Researcher: The target is an FAD-dependent monooxygenase from Actinomycetes.

Target sequence: MYDVAIVGFGPVGQMLALLLGRAGHDVIALERWPRPYDLPRAVHFDHEIGRIFQAAGVAGEVRAVTDPVPDFYEWRNAAGEPLVRIDWSGNGPSGWPTASFFCQPQLEAVLARAAESLPTVTVRRGCEVTGLRLG

Starting minibinder sequence: GDDEYEEAKRFLREVLPDFDKDPNVRVVDVEDAADALKNLPPDEKIVILARDNIESIYALEEVAEFILARSR

In silico complex, binder last:
Amino acid sequence: MYDVAIVGFGPVGQMLALLLGRAGHDVIALERWPRPYDLPRAVHFDHEIGRIFQAAGVAGEVRAVTDPVPDFYEWRNAAGEPLVRIDWSGNGPSGWPTASFFCQPQLEAVLARAAESLPTVTVRRGCEVTGLRLG
Amino acid sequence: GDDEYEEAKRFLREVLPDFDKDPNVRVVDVEDAADALKNLPPDEKIVILARDNIESIYALEEVAEFILARSR
Repeated sequence: MYDVAIVGFGPVGQMLALLLGRAGHDVIALERWPRPYDLPRAVHFDHEIGRIFQAAGVAGEVRAVTDPVPDFYEWRNAAGEPLVRIDWSGNGPSGWPTASFFCQPQLEAVLARAAESLPTVTVRRGCEVTGLRLG
Repeated sequence: GDDEYEEAKRFLREVLPDFDKDPNVRVVDVEDAADALKNLPPDEKIVILARDNIESIYALEEVAEFILARSR
């Protein structure tokens, strides 16, 4: 029935399901929690992760919920002194923006929707995860 | 780190209690998934313990490359 089981359905599990499900594997993903984690966090990914989204077939969907970092990203101490300054302008060698901001709940919703749309991917959450047999 | 891996294995035992008794089932962490998939016989099954850290998506680059190479 299934040749791949994925334990966890966060961004990594979602991407695994997309990559393997699009390649024709029969995939089941198992998520302990019945509902997605919903607290927004400001995070970023670089152009190399963008290429992986593209390989998974979700480039358009991901770009729709992300924003390129425009110029600089800085961390400062309490005295206002820069500890780290990174120039994230433009695109990296992959053709994606060097870095992109995203809201993790929005990105996860996009990836989950894309993965669950595949006929080869089944997702079970919370109390739905019982009595699994792979073969 | 190790705590996340062990928690994932405990969950796996709840949902697939006989996984360690089946010689045709492999359990791997996501960082080893590409190598395991490359060497997976057609009749064997794989369980991948995915981490909830977005930086672990870098480990999926090798999975993507293997999938693309196989489809040629």

Modeller: All structures here are computed, so every effect on binding is a prediction rather than a measurement.

Researcher: The first step is F11M, in the binder's first helix. What does it do?

Modeller: The predicted effect is neutral, so the starting design remains the reference, meaning the best design so far. Binder Phe11 lies against target Val7, Leu30, Glu31, Arg32 and Val129. The more flexible methionine keeps Glu31 and Arg32 but trades the others for target Arg125 and Gly126, apparently an even exchange.

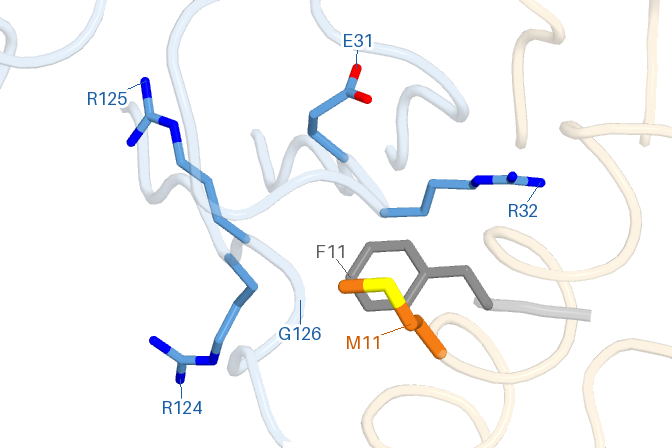
F11M near target Glu31, Arg32, Arg125 and Gly126, with the old side chain gray, the new one orange and target residues blue. Here and below, any dashes link polar atoms that lie close in one sampled model; the text goes by what most predictions agree on, which may be fewer bonds.

Researcher: What about V47A, in the binder's second strand?

Modeller: It is about level by the score and is not kept. Valine rests on target Ala5, which alanine hardly reaches. Binder Phe19 picks up contact with that residue, which may compensate for the shorter side chain.

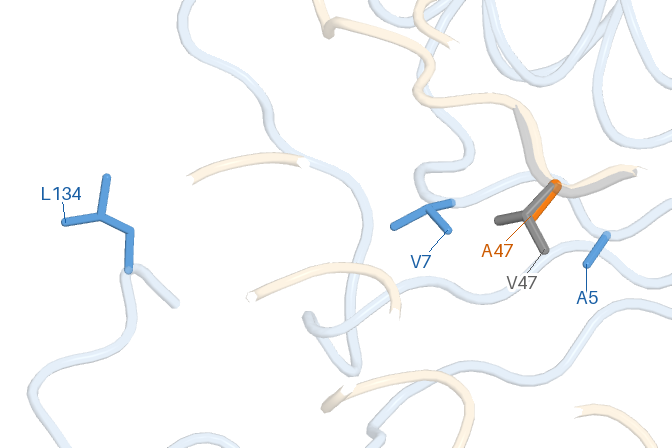
V47A beside target Ala5, Val7 and Leu134.

Researcher: How do E44N and A50L in the loops fare alongside L60F and I67L in the third helix?

Modeller: The predicted effect is negative. Binder position 44 only grazes target Asp3 either way. Leu50 adds target Ile6 and Gly8, Phe60 extends to target Ile49 and Ile52, and Leu67 moves from target Ala23 to Leu19 and Leu20. Larger side chains can touch more without fitting better, though no single replacement can be blamed here.

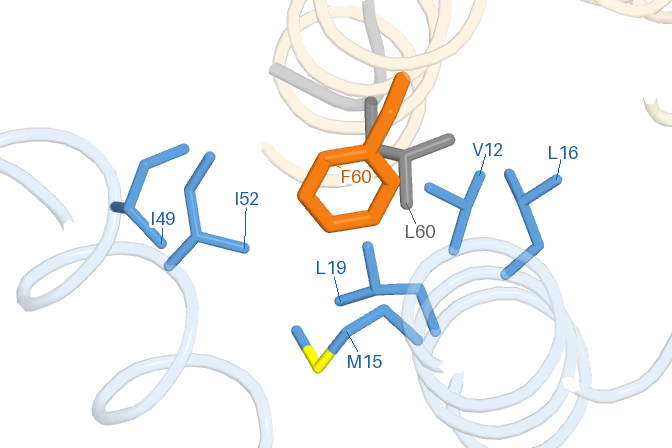
L60F among target Val12, Met15, Leu16, Leu19, Ile49 and Ile52.

Researcher: And V30A alone, in the second helix?

Modeller: That design is inferior by the score. Binder Val30 sits against target Val12 and Leu16, whereas alanine scarcely meets either. Removing the valine's methyl groups probably leaves this hydrophobic face of a target helix less well covered.

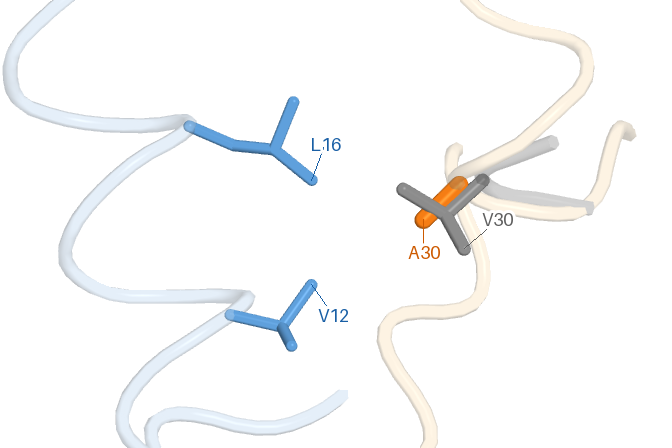
V30A opposite target Val12 and Leu16.

Researcher: Suppose V47A is combined with S56F, Y58K and L60N in the third helix?

Modeller: Together they have a negative predicted effect, and the binder shifts on the target. Phe56 gains target Pro11, Val12 and Leu111, but Lys58 loses the tyrosine's hydrogen bond to target Asp46 and its contact with Ile49. Asn60 retains only target Val12, giving up Met15, Leu16 and Leu19, and Ala47 again falls short of target Ala5. Putting a polar amide at a hydrophobic patch is one plausible cost.

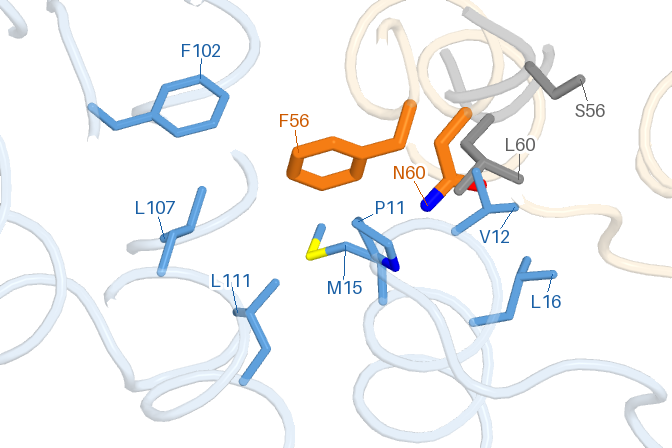
L60N and S56F with target Pro11, Val12, Met15, Leu16 and Leu111.

Researcher: What comes of I67M, late in the third helix?

Modeller: There is essentially no predicted change, and the reference stands. Methionine keeps the isoleucine's contact with target Ala23 and adds Leu20, while binder Ile57 loses target Pro11. Either hydrophobic side chain seems to serve here.

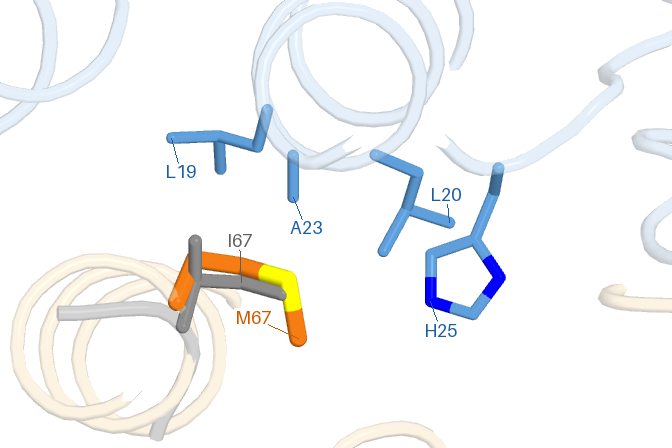
I67M near target Leu19, Leu20, Ala23 and His25.

Researcher: And F66L, one position earlier?

Modeller: The predicted effect is positive, and this becomes the reference. Neither phenylalanine nor leucine touches the target consistently, so direct contacts do not explain it. Elsewhere, binder Asp52 gains a hydrogen bond to target Gln104, and binder Ser56 and Val63 settle against target Val12 and Leu16, respectively, while some other contacts lapse. The smaller residue may let the helix seat differently.

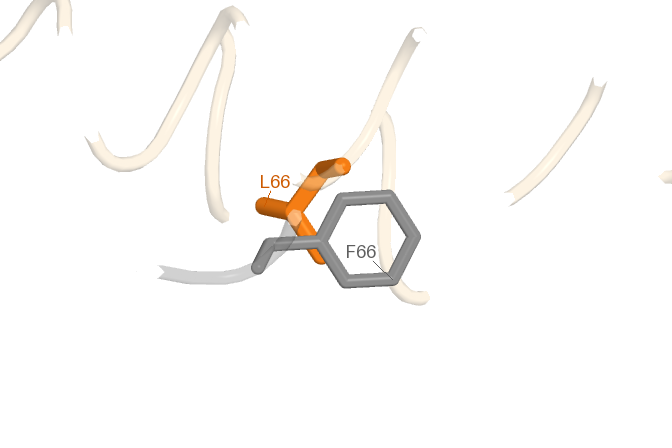
F66L, with no target residue near enough to be drawn.

Researcher: With Leu66 in place, what does V15N do in the first helix?

Modeller: It roughly ties with the reference by the score and is not carried forward. Valine touches target Leu30, Val129 and Leu132, while the polar asparagine keeps only Val129. That suggests the valine's wider hydrophobic contact is dispensable.

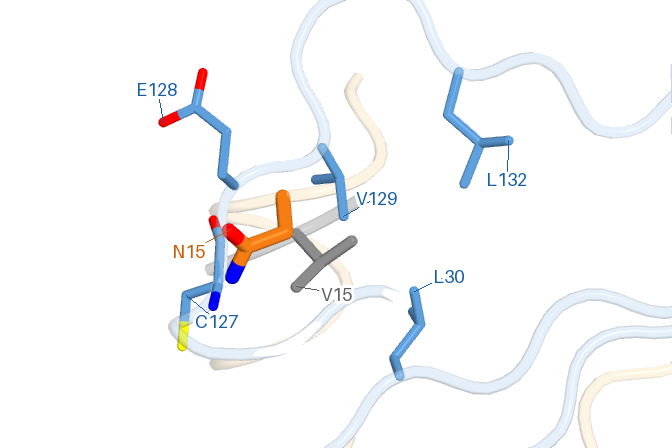
V15N beside target Leu30, Val129 and Leu132.

Researcher: How about I54L, early in the third helix?

Modeller: Its predicted effect is neutral, so Ile54 stays. Leucine preserves the contact with target Phe102 and also reaches Pro11 and Ile49. The two side chains have the same size but branch differently, and the added contacts bring no evident benefit.

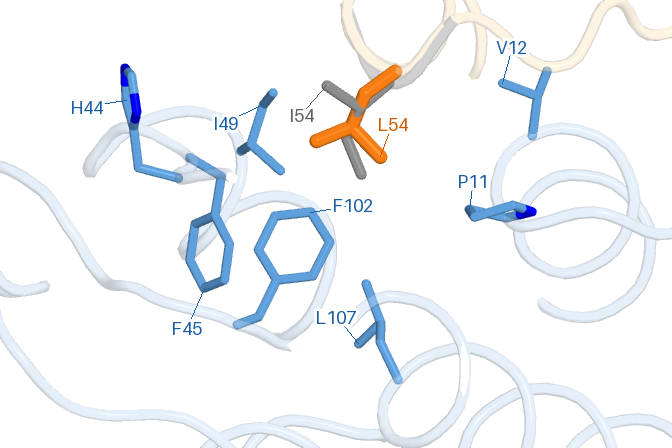
I54L among target Pro11, Ile49 and Phe102.

Researcher: What happens when F11M, L12V and V15N in the first helix come together with V47A?

Modeller: The combination is superior by the score, and all four replacements join Leu66 in the new reference. This time Met11 keeps all the phenylalanine's target partners: Val7, Leu30, Glu31, Arg32 and Val129. Asn15 retains target Leu30, exchanges Val129 and Leu132 for Cys127, and makes a backbone hydrogen bond to target Arg124. Binder positions 12 and 47 remain marginal contacts, while binder Ala8 gains target Val7 and binder Leu16 gains target Ile28 and Leu30.

Three of these replacements are neutral singly, and L12V has no separate test, so none can take the credit. Smaller side chains may jointly let the helix settle against the target's strands.

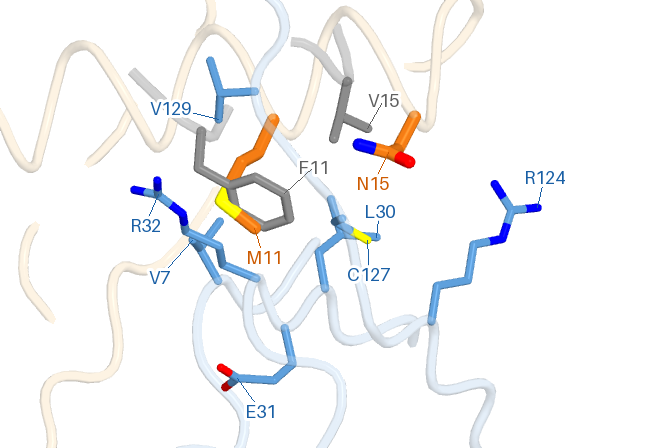
F11M and V15N with target Val7, Leu30, Glu31, Arg32, Arg124, Cys127 and Val129.

Researcher: From there, what is the result of E14Y and Y58R in the helices, with F19I and N53L in the loops?

Modeller: The predicted effect is strongly negative. Tyr14 gains target Thr130 and Gly131, but the other new side chains find no lasting partner. Binder Phe19 in the reference lies along target Tyr2 through Ala5, and binder Tyr58 hydrogen-bonds to target Asp46 while touching Glu48 and Ile49. Losing those aromatic contacts probably matters more than losing the faint touch of binder Asn53 on target Val12.

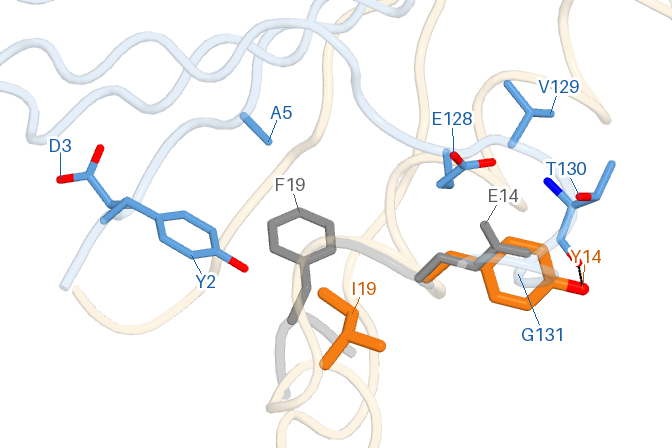
E14Y and F19I with target Tyr2, Asp3, Ala5, Thr130 and Gly131.

Researcher: What about R10A in the first helix, together with A47L, A50I and Y58N?

Modeller: By the score, that is far inferior. Ala10 still touches target Val129, Leu47 reaches target Ala5, and Ile50 adds target Ile6 and Leu16. Asn58 leaves the tyrosine's partners to touch target Phe45 and hydrogen-bond to the backbone of His44. Crowding at binder position 50 and loss of the ring at 58 are both possible causes.

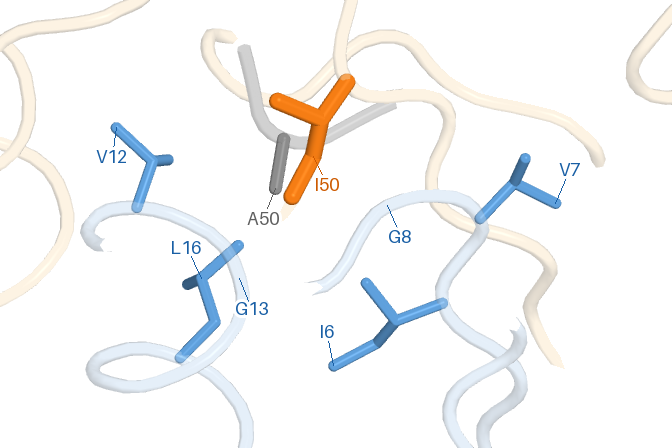
A50I among target Ile6, Val7, Val12 and Leu16.

Researcher: And E7Q and A8G in the first helix, with A50L and Y58T?

Modeller: This step has a negative predicted effect. Uncharged Gln7 loses the salt bridge to target Arg32, and binder Gly8 hardly reaches target Val7, where the alanine rests. Thr58 keeps only target Ile49. Leu50 adds target Ile6, Gly13 and Leu16, which may either crowd the site or simply fail to offset those losses.

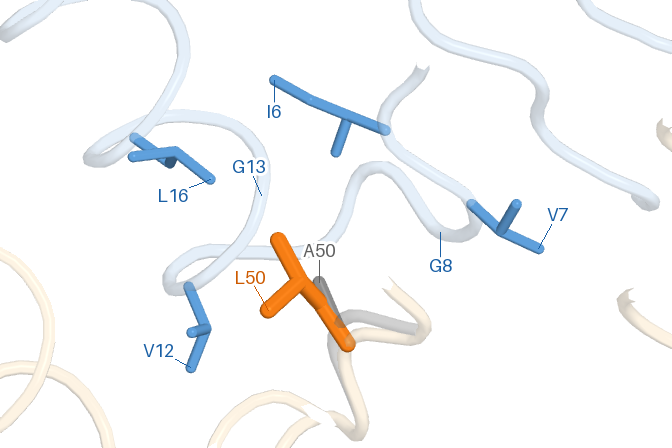
A50L beside target Ile6, Val7, Val12, Gly13 and Leu16.

Researcher: How does the design respond to M11Y, plus I46L in the second strand and A64L and S71H in the third helix?

Modeller: It comes out far inferior by the score. Of the methionine's partners, Tyr11 holds only target Leu30 and Arg32. Leu46 keeps the backbone hydrogen bond to target Ala5 but loses the one to Asp3. Leu64 leaves target Leu19 and Leu20 for Ala55, and position 71 stays peripheral. Shorter strand pairing and poorly accommodated bulk could both contribute.

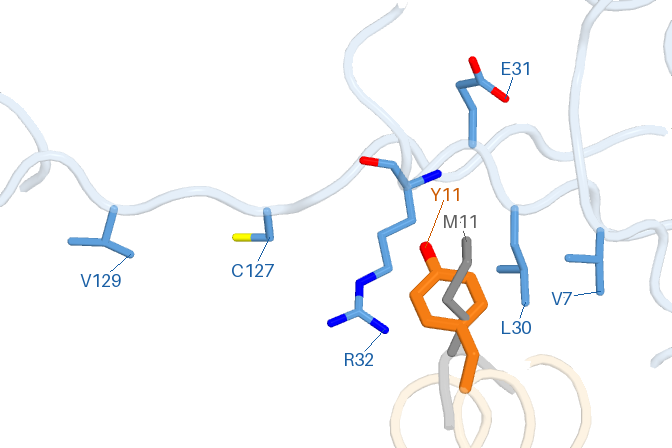
M11Y near target Val7, Leu30, Glu31, Arg32 and Val129.

Researcher: What does I48V do by itself, in the second strand?

Modeller: The predicted effect is negative. Valine preserves the backbone hydrogen bonds to target Ala5 and Val7 and the contact with target Leu16, but no longer reaches Val4. The isoleucine's extra carbon appears to fill useful hydrophobic space between the target's strand and helix.

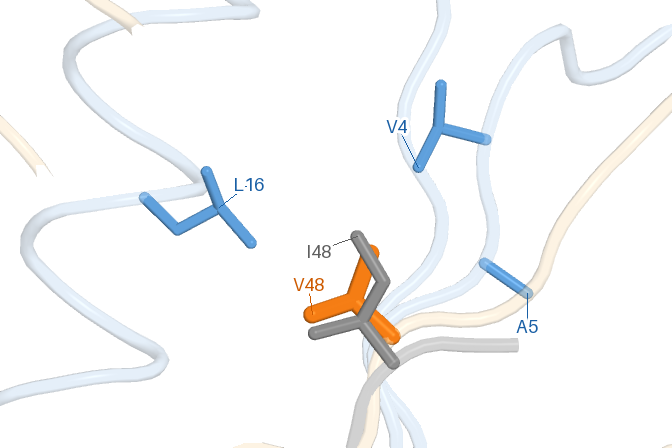
I48V against target Val4, Ala5 and Leu16.

Researcher: What about the loop replacements L16K, F19N, K45L and A50D together?

Modeller: They have a large negative predicted effect. Binder Lys16 loses the leucine's contacts with target Ile28 and Leu30, and Asn19 gives up target Tyr2 through Ala5. Leu45 still touches target Asp3. Asp50 gains hydrogen bonds to the backbone of target Gly10 and Gly13, but these may not repay the cost of confining a charge there and losing hydrophobic contact elsewhere.

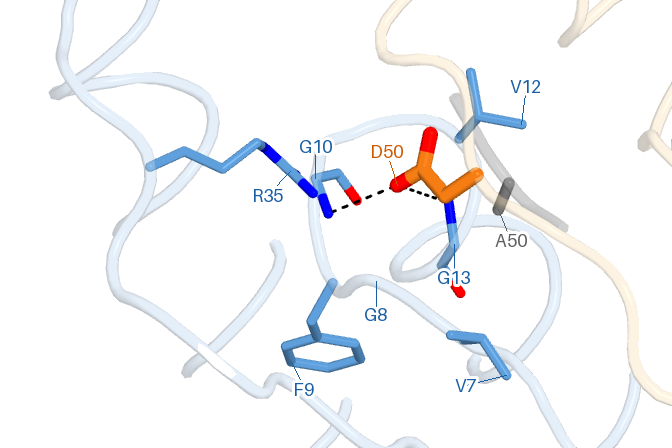
A50D beside target Val7, Gly8, Gly10, Val12 and Gly13.

Researcher: How does L60M fare, in the third helix?

Modeller: Methionine is inferior to leucine by the score. Both touch target Val12, Met15 and Leu16, so the contacts leave the difference unexplained. Perhaps branched leucine fits more snugly, or has less flexibility to lose.

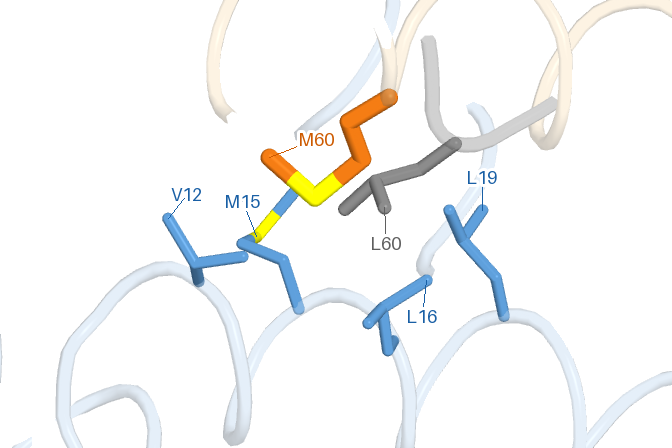
L60M facing target Val12, Met15, Leu16 and Leu19.

Researcher: And N15D, in the first helix?

Modeller: Here the predicted effect is negative, so Asn15 stays. Aspartate keeps target Leu30 and the backbone hydrogen bond to Arg124 but loses Cys127, and binder Met11 loses target Glu31. Since the shape hardly changes, the charge is the likelier cause, possibly because target Glu31 and Glu128 make the surroundings acidic.

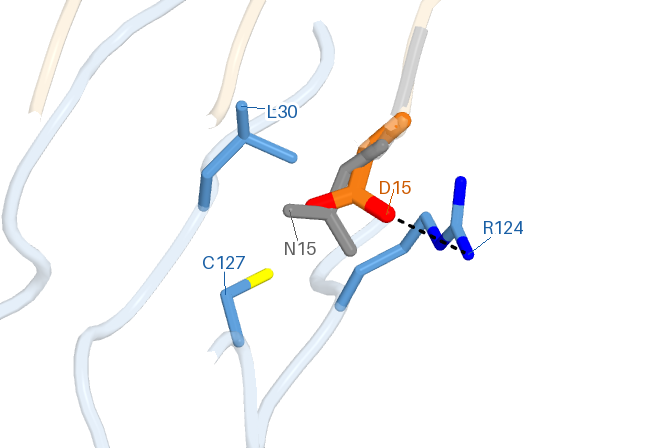
N15D with target Leu30, Arg124 and Cys127.

Researcher: Which design is best overall?

Modeller: The one carrying F11M, L12V, V15N, V47A and F66L. It is far superior to the starting design by the score, and its interface is predicted with confidence.

Final sequence: GDDEYEEAKRMVRENLPDFDKDPNVRVVDVEDAADALKNLPPDEKIAILARDNIESIYALEEVAELILARSR

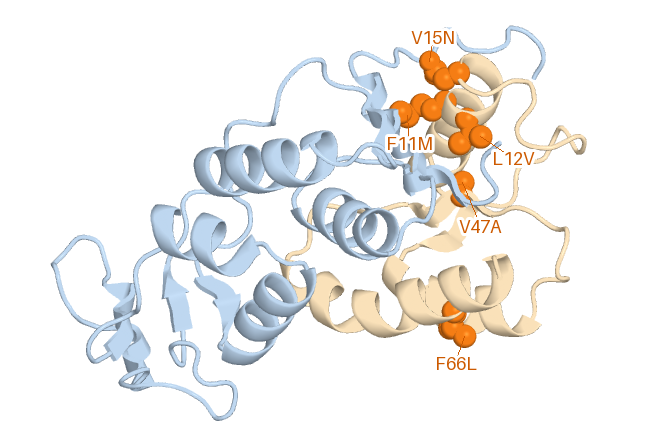
The final complex, with the target pale blue, the binder pale orange and side chains that differ from the start as orange spheres.

Researcher: So what does this target want from a binder?

Modeller: The predictions favor backbone pairing flanked by well-fitted hydrophobic side chains. Binder Ile46, Ile48 and Ala50 hydrogen-bond along target Asp3, Ala5 and Val7. Binder Val30, Ile48, Ile57 and Leu60 cover the target helix bearing Val12, Met15 and Leu16. Single replacements give the clearest preferences: valine over alanine at 30, isoleucine over valine at 48, leucine over methionine at 60, and asparagine over aspartate at 15.

Grouped replacements suggest, less firmly, keeping an acid at binder position 7 for target Arg32, hydrophobic residues at 16 and 19, and tyrosine at 58 for target Asp46. Binder position 11 accepts phenylalanine or methionine, and 54 and 67 each tolerate a similar hydrophobic residue. Leucine is favored at 66 despite lacking direct contact.

The predictions argue against trimming the side chains that cover the target helix or making them polar. They also point away from replacing binder Tyr58 or putting bulk or charge at binder Ala50, although those changes appear only in combination with others.